The target was a bacterial nucleotidyltransferase domain-containing protein.

Target sequence: MNAELLLNKIAAAFHKVKLDAVMIGNAAAALHGAPVTTLDIDFMIRKTASNLKKLKKLADELEAHILKPFYPISSLYRIMNEDMGIQLDFMTIIHGINSFESLNADAVQAEFNGYALKIASLEKIIRSKKALNRAKDRAVLELLEKTLYEIRKNKKKTAQPAQKRN

Starting minibinder sequence: MLEEIDFEGMTARELLRELSRRFPPSDFTPEEIERILASDDPERIKFALELLLIEIFTQFYRKGQGPEARRAFERIYERFE

Predicted complex (target, then binder):
């Protein structure tokens, strides 16, 4: 399943189960235009009993298996359907991110077949990778910071500079 | 494999050390694992362990050995509940 068709299915399923989540990690970075690849898609969610129930419903909707379905002290849950190429990771704690609310506050929305997914800001993605500081995180930081610079540079270009006066 | 590991009395640090030797993680270099194991950061140890556990289960699930991995994982998580 290609990435766009997968994201369409995920967005529709999130809407149906009313799961409030913010995408982060390399998949989110790719949606900001960073030249990164990934096989799994990472989300942050609040640590609540309601969200655990929604993860179970989401797995059912995606005809998927959920790993760690009965351990509420876990900070990481994986939903996977190998036949469909689905692998989604849900985290309640992310290094460098103070809270779900802080991640959500500057998240942007992307639309997939009429359904929205919330995407972490590139600033927050970079912050989380710096805090984790794994070799694989450091390997992409330069690309992510260049992507952020280009985004900011393009916003400055679209702002009209003051015209020169006599 | 997973059943052969004696989990009794192991801390999260000891579990991370033992499991990472048997199942080299894709998310961390060996140097990074050693740095985490030497740290006074229990949250980083727990995070690394959770990532490694989910990776191990995923690998076993893909090889048709999901029930074996699920049984082993349940014993590990019961100690941390």
């Amino acid at each position: 399943m290609n990435a766009e068709l997968l994201l369409n299915k995920i967005a529709a399923a999130f809407h149906k189960v009313k799961l409030d989540a913010v995408m982060i990690g390399n998949a989110a970075a790719a949606l900001h235009g960073a030249p990164v690849t990934t096989l799994d898609i990472d989300f942050m969610i609040r640590k609540t009993a309601s969200n655990l129930k929604k993860l179970k419903k989401l797995a059912d909707e995606l005809e998927a298996h959920i790993l760690k379905p009965f351990y509420p002290i876990s900070s990481l849950y994986r939903i996977m359907n190998e036949d469909m190429g689905i692998q989604l990771d849900f985290m309640t704690i992310i290094h460098g991110i103070n809270s779900f609310e802080s991640l959500n506050a500057d998240a942007v929305q992307a639309e997939f077949n009429g359904y929205a997914l919330k995407i972490a800001s590139l600033e927050k993605i970079i912050r989380s990778k710096k805090a984790l500081n794994r070799a694989k995180d450091r390997a992409v930081l330069e690309l992510l910071e260049k992507t952020l610079y280009e985004i900011r540079k393009n916003k400055k270009k679209t702002a009209q500079p003051a015209q020169k006066r006599n | 494999m997973l059943e052969e590991i004696d989990f009794e009395g192991m801390t999260a640090r000891e579990l991370l050390r033992e499991l990472s030797r048997r199942f080299p993680p894709s998310d961390f270099t060996p140097e990074e694992i050693e740095r985490i194991l030497a740290s006074d950061d229990p949250e980083r140890i727990k995070f690394a362990l959770e990532l490694l556990l989910i990776e191990i289960f995923t690998q076993f699930y893909r090889k048709g050995q999901g029930p074996e991995a699920r049984r082993a994982f349940e014993r590990i998580y019961e100690r941390f509940e």

All structures and binding effects described here were computed, and confirming them would take experiments.

The first step changed Ile54 to Thr and Phe57 to His, both in the binder's third helix, and gave a predicted gain over the starting design. The smaller Thr54 gave up target Leu67 but stayed against Leu76 and Arg78, while His57 kept the contact with target Leu67 and added Lys68. Binder Glu50 also settled against target Ser74, Ser75 and Leu76. This partly charged patch apparently accepted more polar side chains, and the design with both edits became the incumbent.

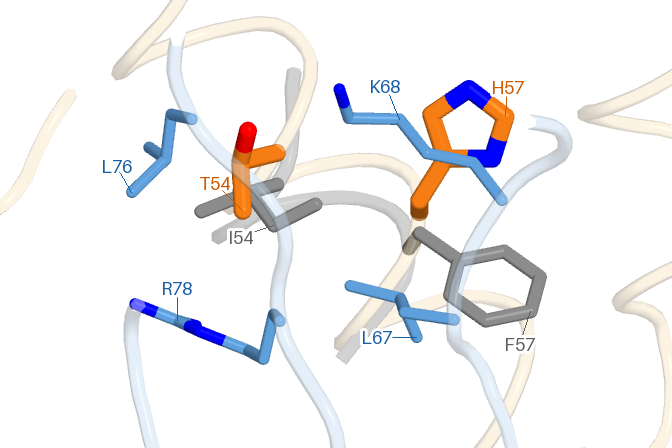
Ile54 to Thr and Phe57 to His beside target Leu67, Lys68, Leu76 and Arg78, with old side chains gray, new ones orange and target residues blue. The close-ups each come from a single predicted structure, whose polar contacts are dashed; a bond that most other predictions lack is treated as absent in the text.

Glu32 to Asp in the second helix, together with Leu51 to Lys in the third, was favored by the calculation. The shorter Asp32 still touched target Arg134 and hydrogen-bonded to the Ala135 backbone, but lost a salt bridge to Arg138. Lys51 lay against target Leu76, which leucine had only grazed, and binder Glu81 reached target Pro72. The added packing may have offset both the lost bridge and the lysine's closeness to the positive charge of target Arg134. Both edits were kept.

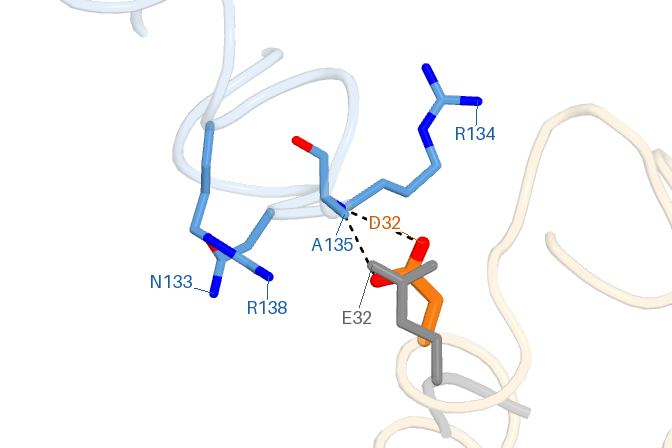
Glu32 to Asp near target Asn133, Arg134, Ala135 and Arg138.

Changing Asp27 to Gln and Glu50 to Ser produced a large predicted loss. In a binder loop, neutral Gln27 traded salt bridges with target Arg134 and Lys136 for hydrogen bonds to Asp40 and Arg134. In the third helix, Glu50 had formed a salt bridge with target Lys68 and hydrogen bonds along Ser74 to Leu76, a stretch that the short serine hardly reached. Losing charge pairing at two sites probably explained the result, and the incumbent stood.

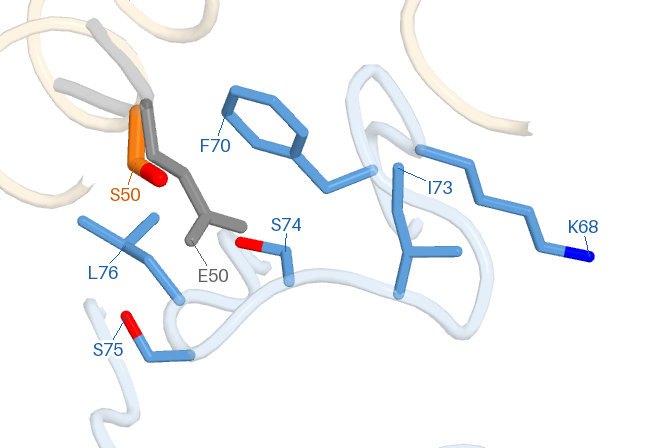
Glu50 to Ser with target Lys68, Phe70 and Ile73 through Leu76.

The next step combined Thr29 to Trp, Asp32 to Trp and Thr54 to His, and was strongly disfavored. The loop residue Thr29 had only brushed target Ala135, Asp32 had engaged target Arg134 and Ala135, and Thr54 had rested on target Leu76 and Arg78. The edited binder could not be placed reliably, so its contacts were unknown. Crowding by three larger rings was a possible cause, but no single edit could be blamed.

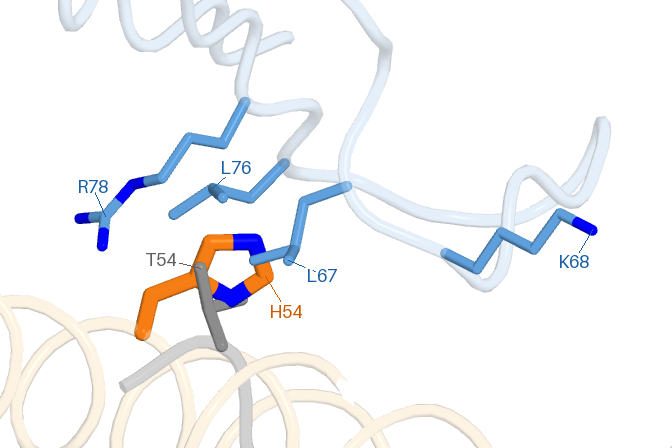
Thr54 to His near target Leu67, Lys68, Leu76 and Arg78.

His57 to Leu and Arg62 to His, both in the third helix, were together expected to reduce affinity. Leu57 lost target Lys68 and scarcely met Leu67. His62 remained against target Glu82 but lacked arginine's salt bridge to it and hydrogen bond to Gln87, as suits a shorter, mostly neutral side chain. Binder Glu50 also lost its bridge to target Lys68. New contacts with target Phe70 and Asp89 evidently did not compensate.

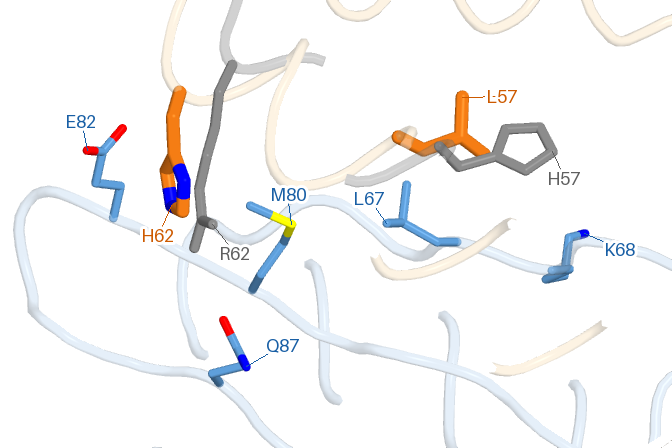
Arg62 to His and His57 to Leu with target Leu67, Lys68, Met80, Glu82 and Gln87.

A large predicted loss followed Asp27 to Thr, Arg35 to Glu and Tyr77 to Trp. Glu35, in the second helix, turned a like-charge approach to target Arg138 into a salt bridge. However, Thr27 lost the bridges to target Arg134 and Lys136, and Trp77, in the fourth helix, kept target Tyr71 and Ile73 but left Lys68. Binder Arg44 also lost its hydrogen bond to the backbone of target Ala131. This second setback without Asp27 suggested that its charge mattered, although neither step isolated it.

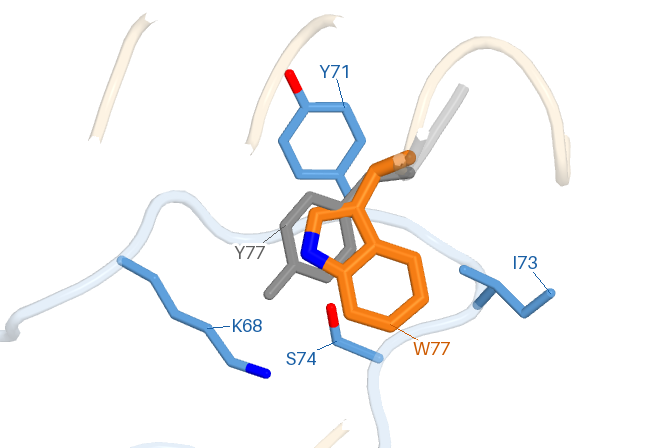
Tyr77 to Trp beside target Lys68, Tyr71, Ile73 and Ser74.

Phe28 to Tyr, Lys46 to Phe and Arg70 to Glu were jointly expected to enhance affinity. The loop residue Tyr28 leaned on target Arg134 as phenylalanine had. In the third helix, Phe46 gave target Ile73 a nonpolar partner where lysine had made no lasting contact. In the fourth, Glu70 stayed on target Pro69 but dropped arginine's hydrogen bonds to the Ile66 and Leu67 backbone, while binder His57 gained one to target Leu67. The new hydrophobic contact plausibly helped, though the credit could not be divided. All three edits entered the incumbent.

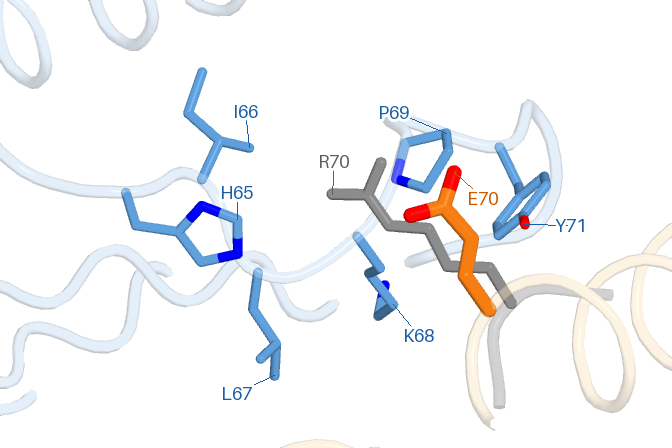
Arg70 to Glu with target His65 through Pro69 and Tyr71.

The calculation disfavored Arg44 to Tyr with Tyr61 to Phe, at opposite ends of the third helix. Tyr44 kept target His95, added packing against Leu132, and moved the backbone hydrogen bond from Ala131 to Leu132. Phe61 retained target His65, Leu67 and Met80, so that packing did not require the hydroxyl. Binder Glu70 left target Pro69, but other packing appeared, and the contacts offered no clear explanation.

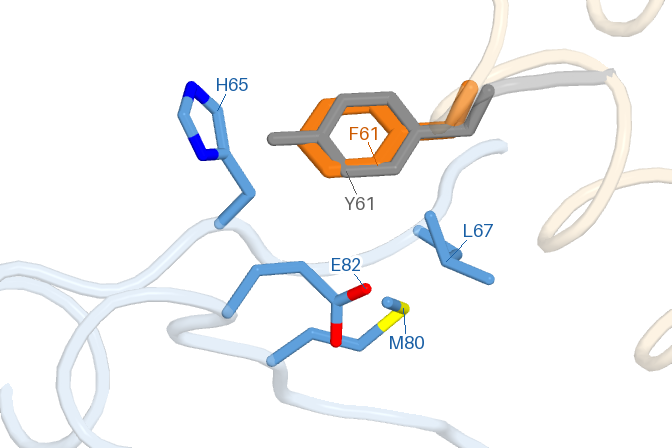
Tyr61 to Phe among target His65, Leu67, Met80 and Glu82.

Phe46 to Tyr, Phe47 to Asn and Glu81 to Gln gave a predicted loss. Tyr46 held on to target Ile73 and added a hydrogen bond to its backbone. Beside it, the small, polar Asn47 kept target His95 but lost Leu132, and Gln81, at the binder's C terminus, left target Pro72. Binder Lys51 also came away from target Leu76. The lost nonpolar packing may have outweighed the new bond.

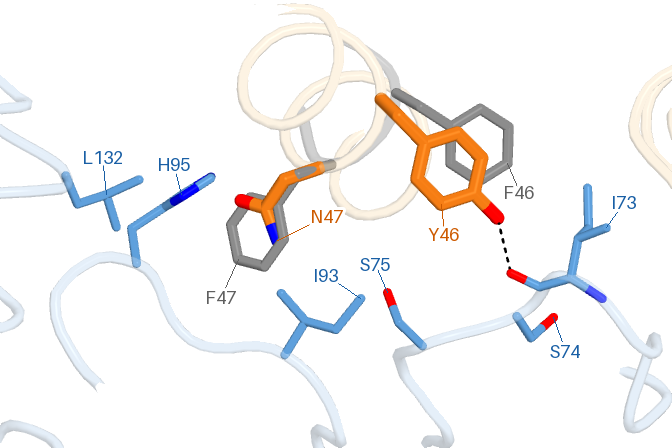
Phe47 to Asn and Phe46 to Tyr near target Ile73, Ile93, His95 and Leu132.

Pairing Glu43 to Ile with Glu70 to Lys was expected to reduce affinity. Position 43, in the binder's third helix, made only marginal contact with target His95 in either form, and Lys70 rested on target Pro69 as glutamate had. The contacts thus said little about the result. One possibility was that a more positive binder was less suited to a site rich in lysine and arginine.

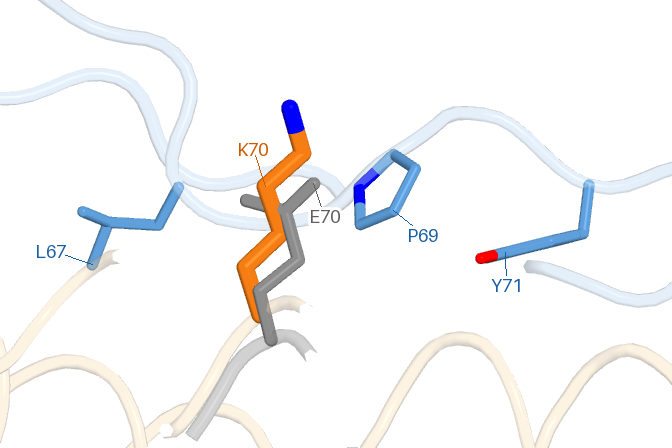
Glu70 to Lys beside target Leu67, Pro69 and Tyr71.

Arg62 to Tyr with Glu74 to Lys was disfavored relative to the incumbent. Tyr62 lay against target Met80 and Glu82 but gave up the salt bridge to Glu82 and the hydrogen bond to Gln87. In the fourth helix, Lys74 preserved the contact with target Tyr71 despite the reversed charge. As with histidine earlier, a ring seemed a poor substitute for the long, charged Arg62, though the companion edit may have contributed.

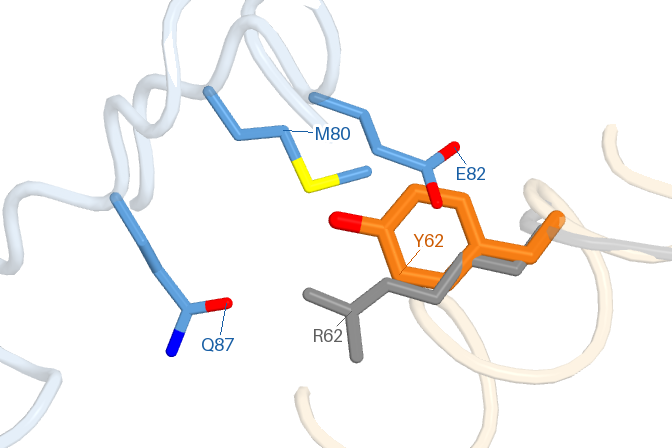
Arg62 to Tyr with target Met80, Glu82 and Gln87.

Changing Glu50 to Ala and Glu70 to Gln was expected to reduce affinity sharply. With only a methyl group, Ala50 could make neither the salt bridge to target Lys68 nor the hydrogen bonds to Ser74 and Ser75. Gln70 left target Pro69 without finding another stable partner, and binder His57 lost target Lys68. Removal of the polar network around Glu50 was the likeliest cause.

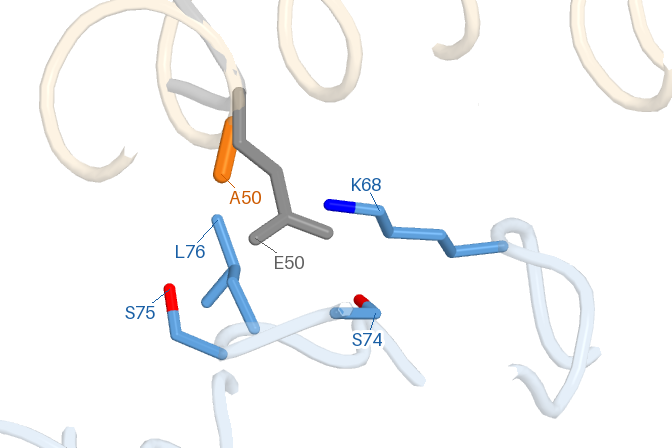
Glu50 to Ala near target Lys68, Ser74, Ser75 and Leu76.

Glu43 to Lys combined with Glu50 to Ser brought a predicted loss. Lys43 stayed at the fringe near target His95, while Ser50 again failed to replace glutamate's bonds to target Lys68, Ser74 and Ser75. The penalty was milder than when the same serine accompanied Asp27 to Gln. That was consistent with a separate role for binder Asp27, although the two steps had started from different incumbents.

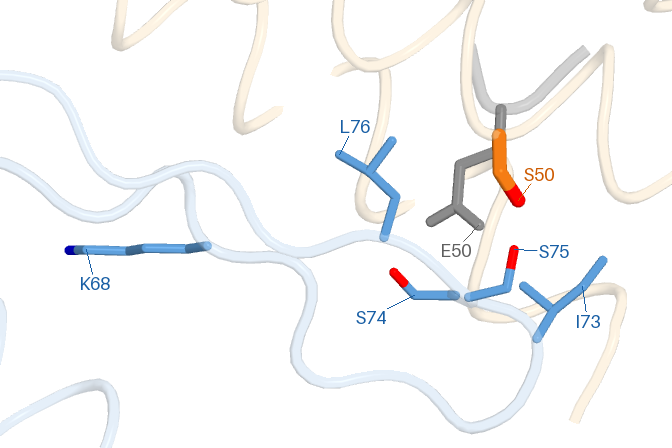
Glu50 to Ser beside target Lys68 and Ile73 through Leu76.

Asp32 to Glu, a return to the starting residue, was paired with Phe47 to Tyr, and the calculation disfavored the result. Glu32 kept aspartate's contacts and added packing against target Ala135, while Tyr47 retained target His95 and Leu132. The visible losses lay elsewhere, including hydrogen bonds from binder Arg35 to the target Asn133 backbone and from binder Glu50 to target Ser74. The slightly larger side chains may have shifted the fit.

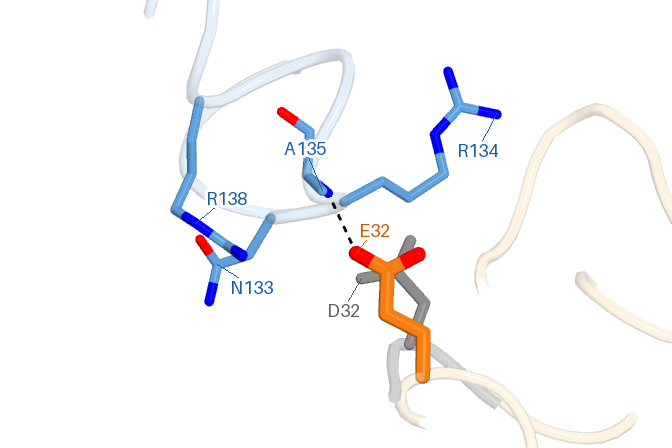
Asp32 to Glu with target Asn133, Arg134, Ala135 and Arg138.

A predicted loss came from Phe47 to Glu with His57 to Ala. Glu47 hydrogen-bonded to target His95 and touched Ile73, but no longer covered Leu132, and binder Phe46 lost target Ile73. Ala57 gave up the backbone hydrogen bond to target Leu67 and nearly all packing on Leu67 and Lys68. The new contacts apparently could not replace two well-seated rings.

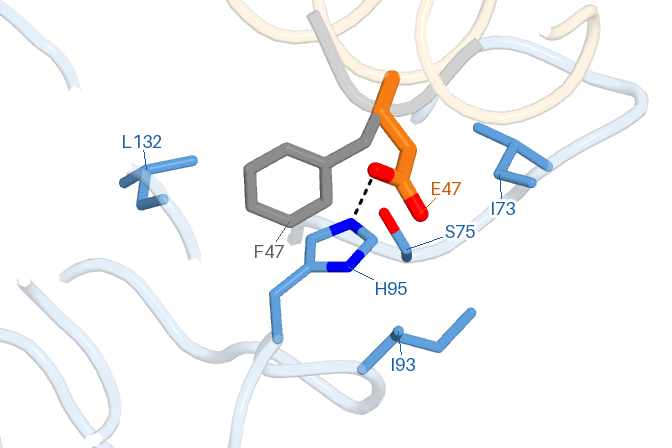
Phe47 to Glu among target Ile73, Ser75, Ile93, His95 and Leu132.

Arg44 to Ala with Tyr77 to Leu was heavily disfavored by the calculation. Ala44 hardly reached target His95 and lost the hydrogen bond to the Ala131 backbone. Leu77 met target Pro69 instead of Lys68 and Tyr71. Binder His57 and Glu74 also came off target Lys68 and Tyr71, respectively, suggesting a wider loosening along that target loop.

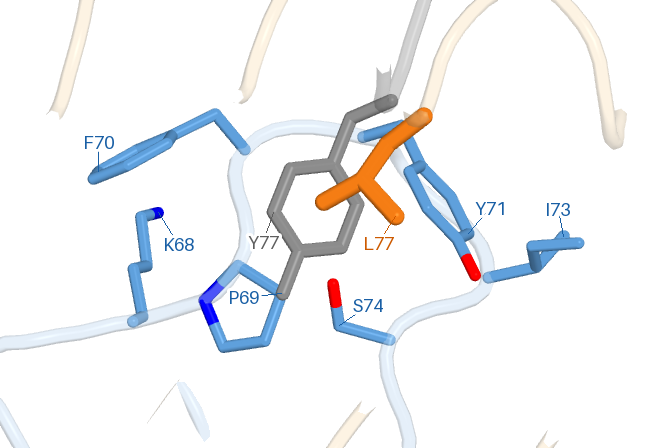
Tyr77 to Leu near target Lys68 through Tyr71, Ile73 and Ser74.

Phe47 to Ala, also paired with Tyr77 to Leu, was expected to reduce affinity. Ala47 lost target Leu132 and only skimmed His95, while Leu77 this time kept target Tyr71 but not Lys68. Because the loss was smaller than in the preceding step, truncating Arg44 appeared costlier than truncating Phe47, at least alongside Leu77. The incumbent was retained.

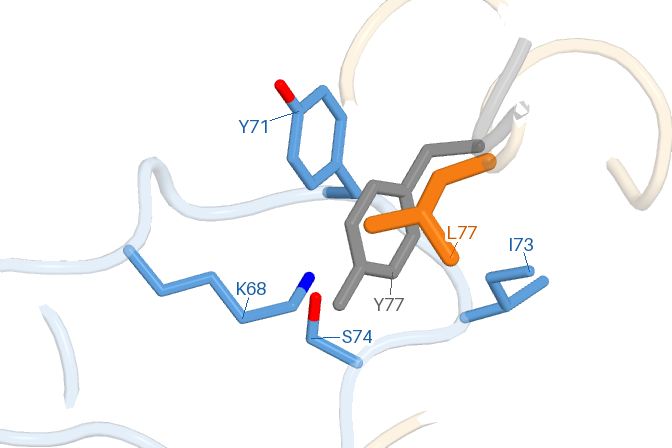
Tyr77 to Leu with target Lys68, Tyr71, Ile73 and Ser74.

The best design was the incumbent from the seventh step, carrying Phe28 to Tyr, Glu32 to Asp, Lys46 to Phe, Leu51 to Lys, Ile54 to Thr, Phe57 to His and Arg70 to Glu. It showed a large predicted gain over the start, and its interface was modelled with confidence.

Final sequence: MLEEIDFEGMTARELLRELSRRFPPSDYTPEDIERILASDDPERIFFALEKLLTEIHTQFYRKGQGPEAERAFERIYERFE

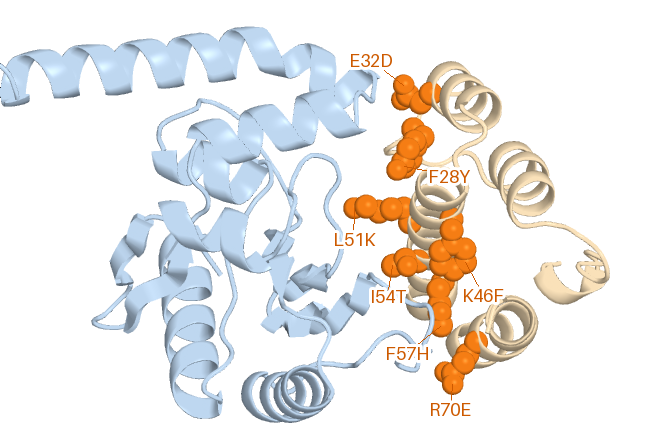
The final complex, with the target pale blue, the binder pale orange and side chains that differ from the start as orange spheres.

Because every step combined edits, the preferences at single positions remained inferences. The predictions favored a binder whose third helix carried three long, charged side chains: Glu50 for target Lys68, Ser74 and Ser75, Arg62 for target Glu82 and Gln87, and Arg44 for target His95 and the Ala131 backbone. Along the same helix they favored Phe46 on target Ile73, Phe47 on target His95 and Leu132, Lys51 and a compact Thr54 on target Leu76, and His57, which could both pack and hydrogen-bond, at target Leu67. On one flank, the preferred design used the short acids Asp27 and Asp32 against the basic target segment from Arg134 to Lys136. On the other, it set Glu70, Glu74 and aromatic Tyr77 against the target loop from Lys68 to Tyr71.

The predictions went against designs that removed the acid at binder position 27 or 50, replaced Arg44, Phe47, His57, Arg62 or Tyr77, or put bulky rings at positions 29, 32 and 54 together. An added salt bridge or hydrogen bond did not rescue designs that had lost these established contacts.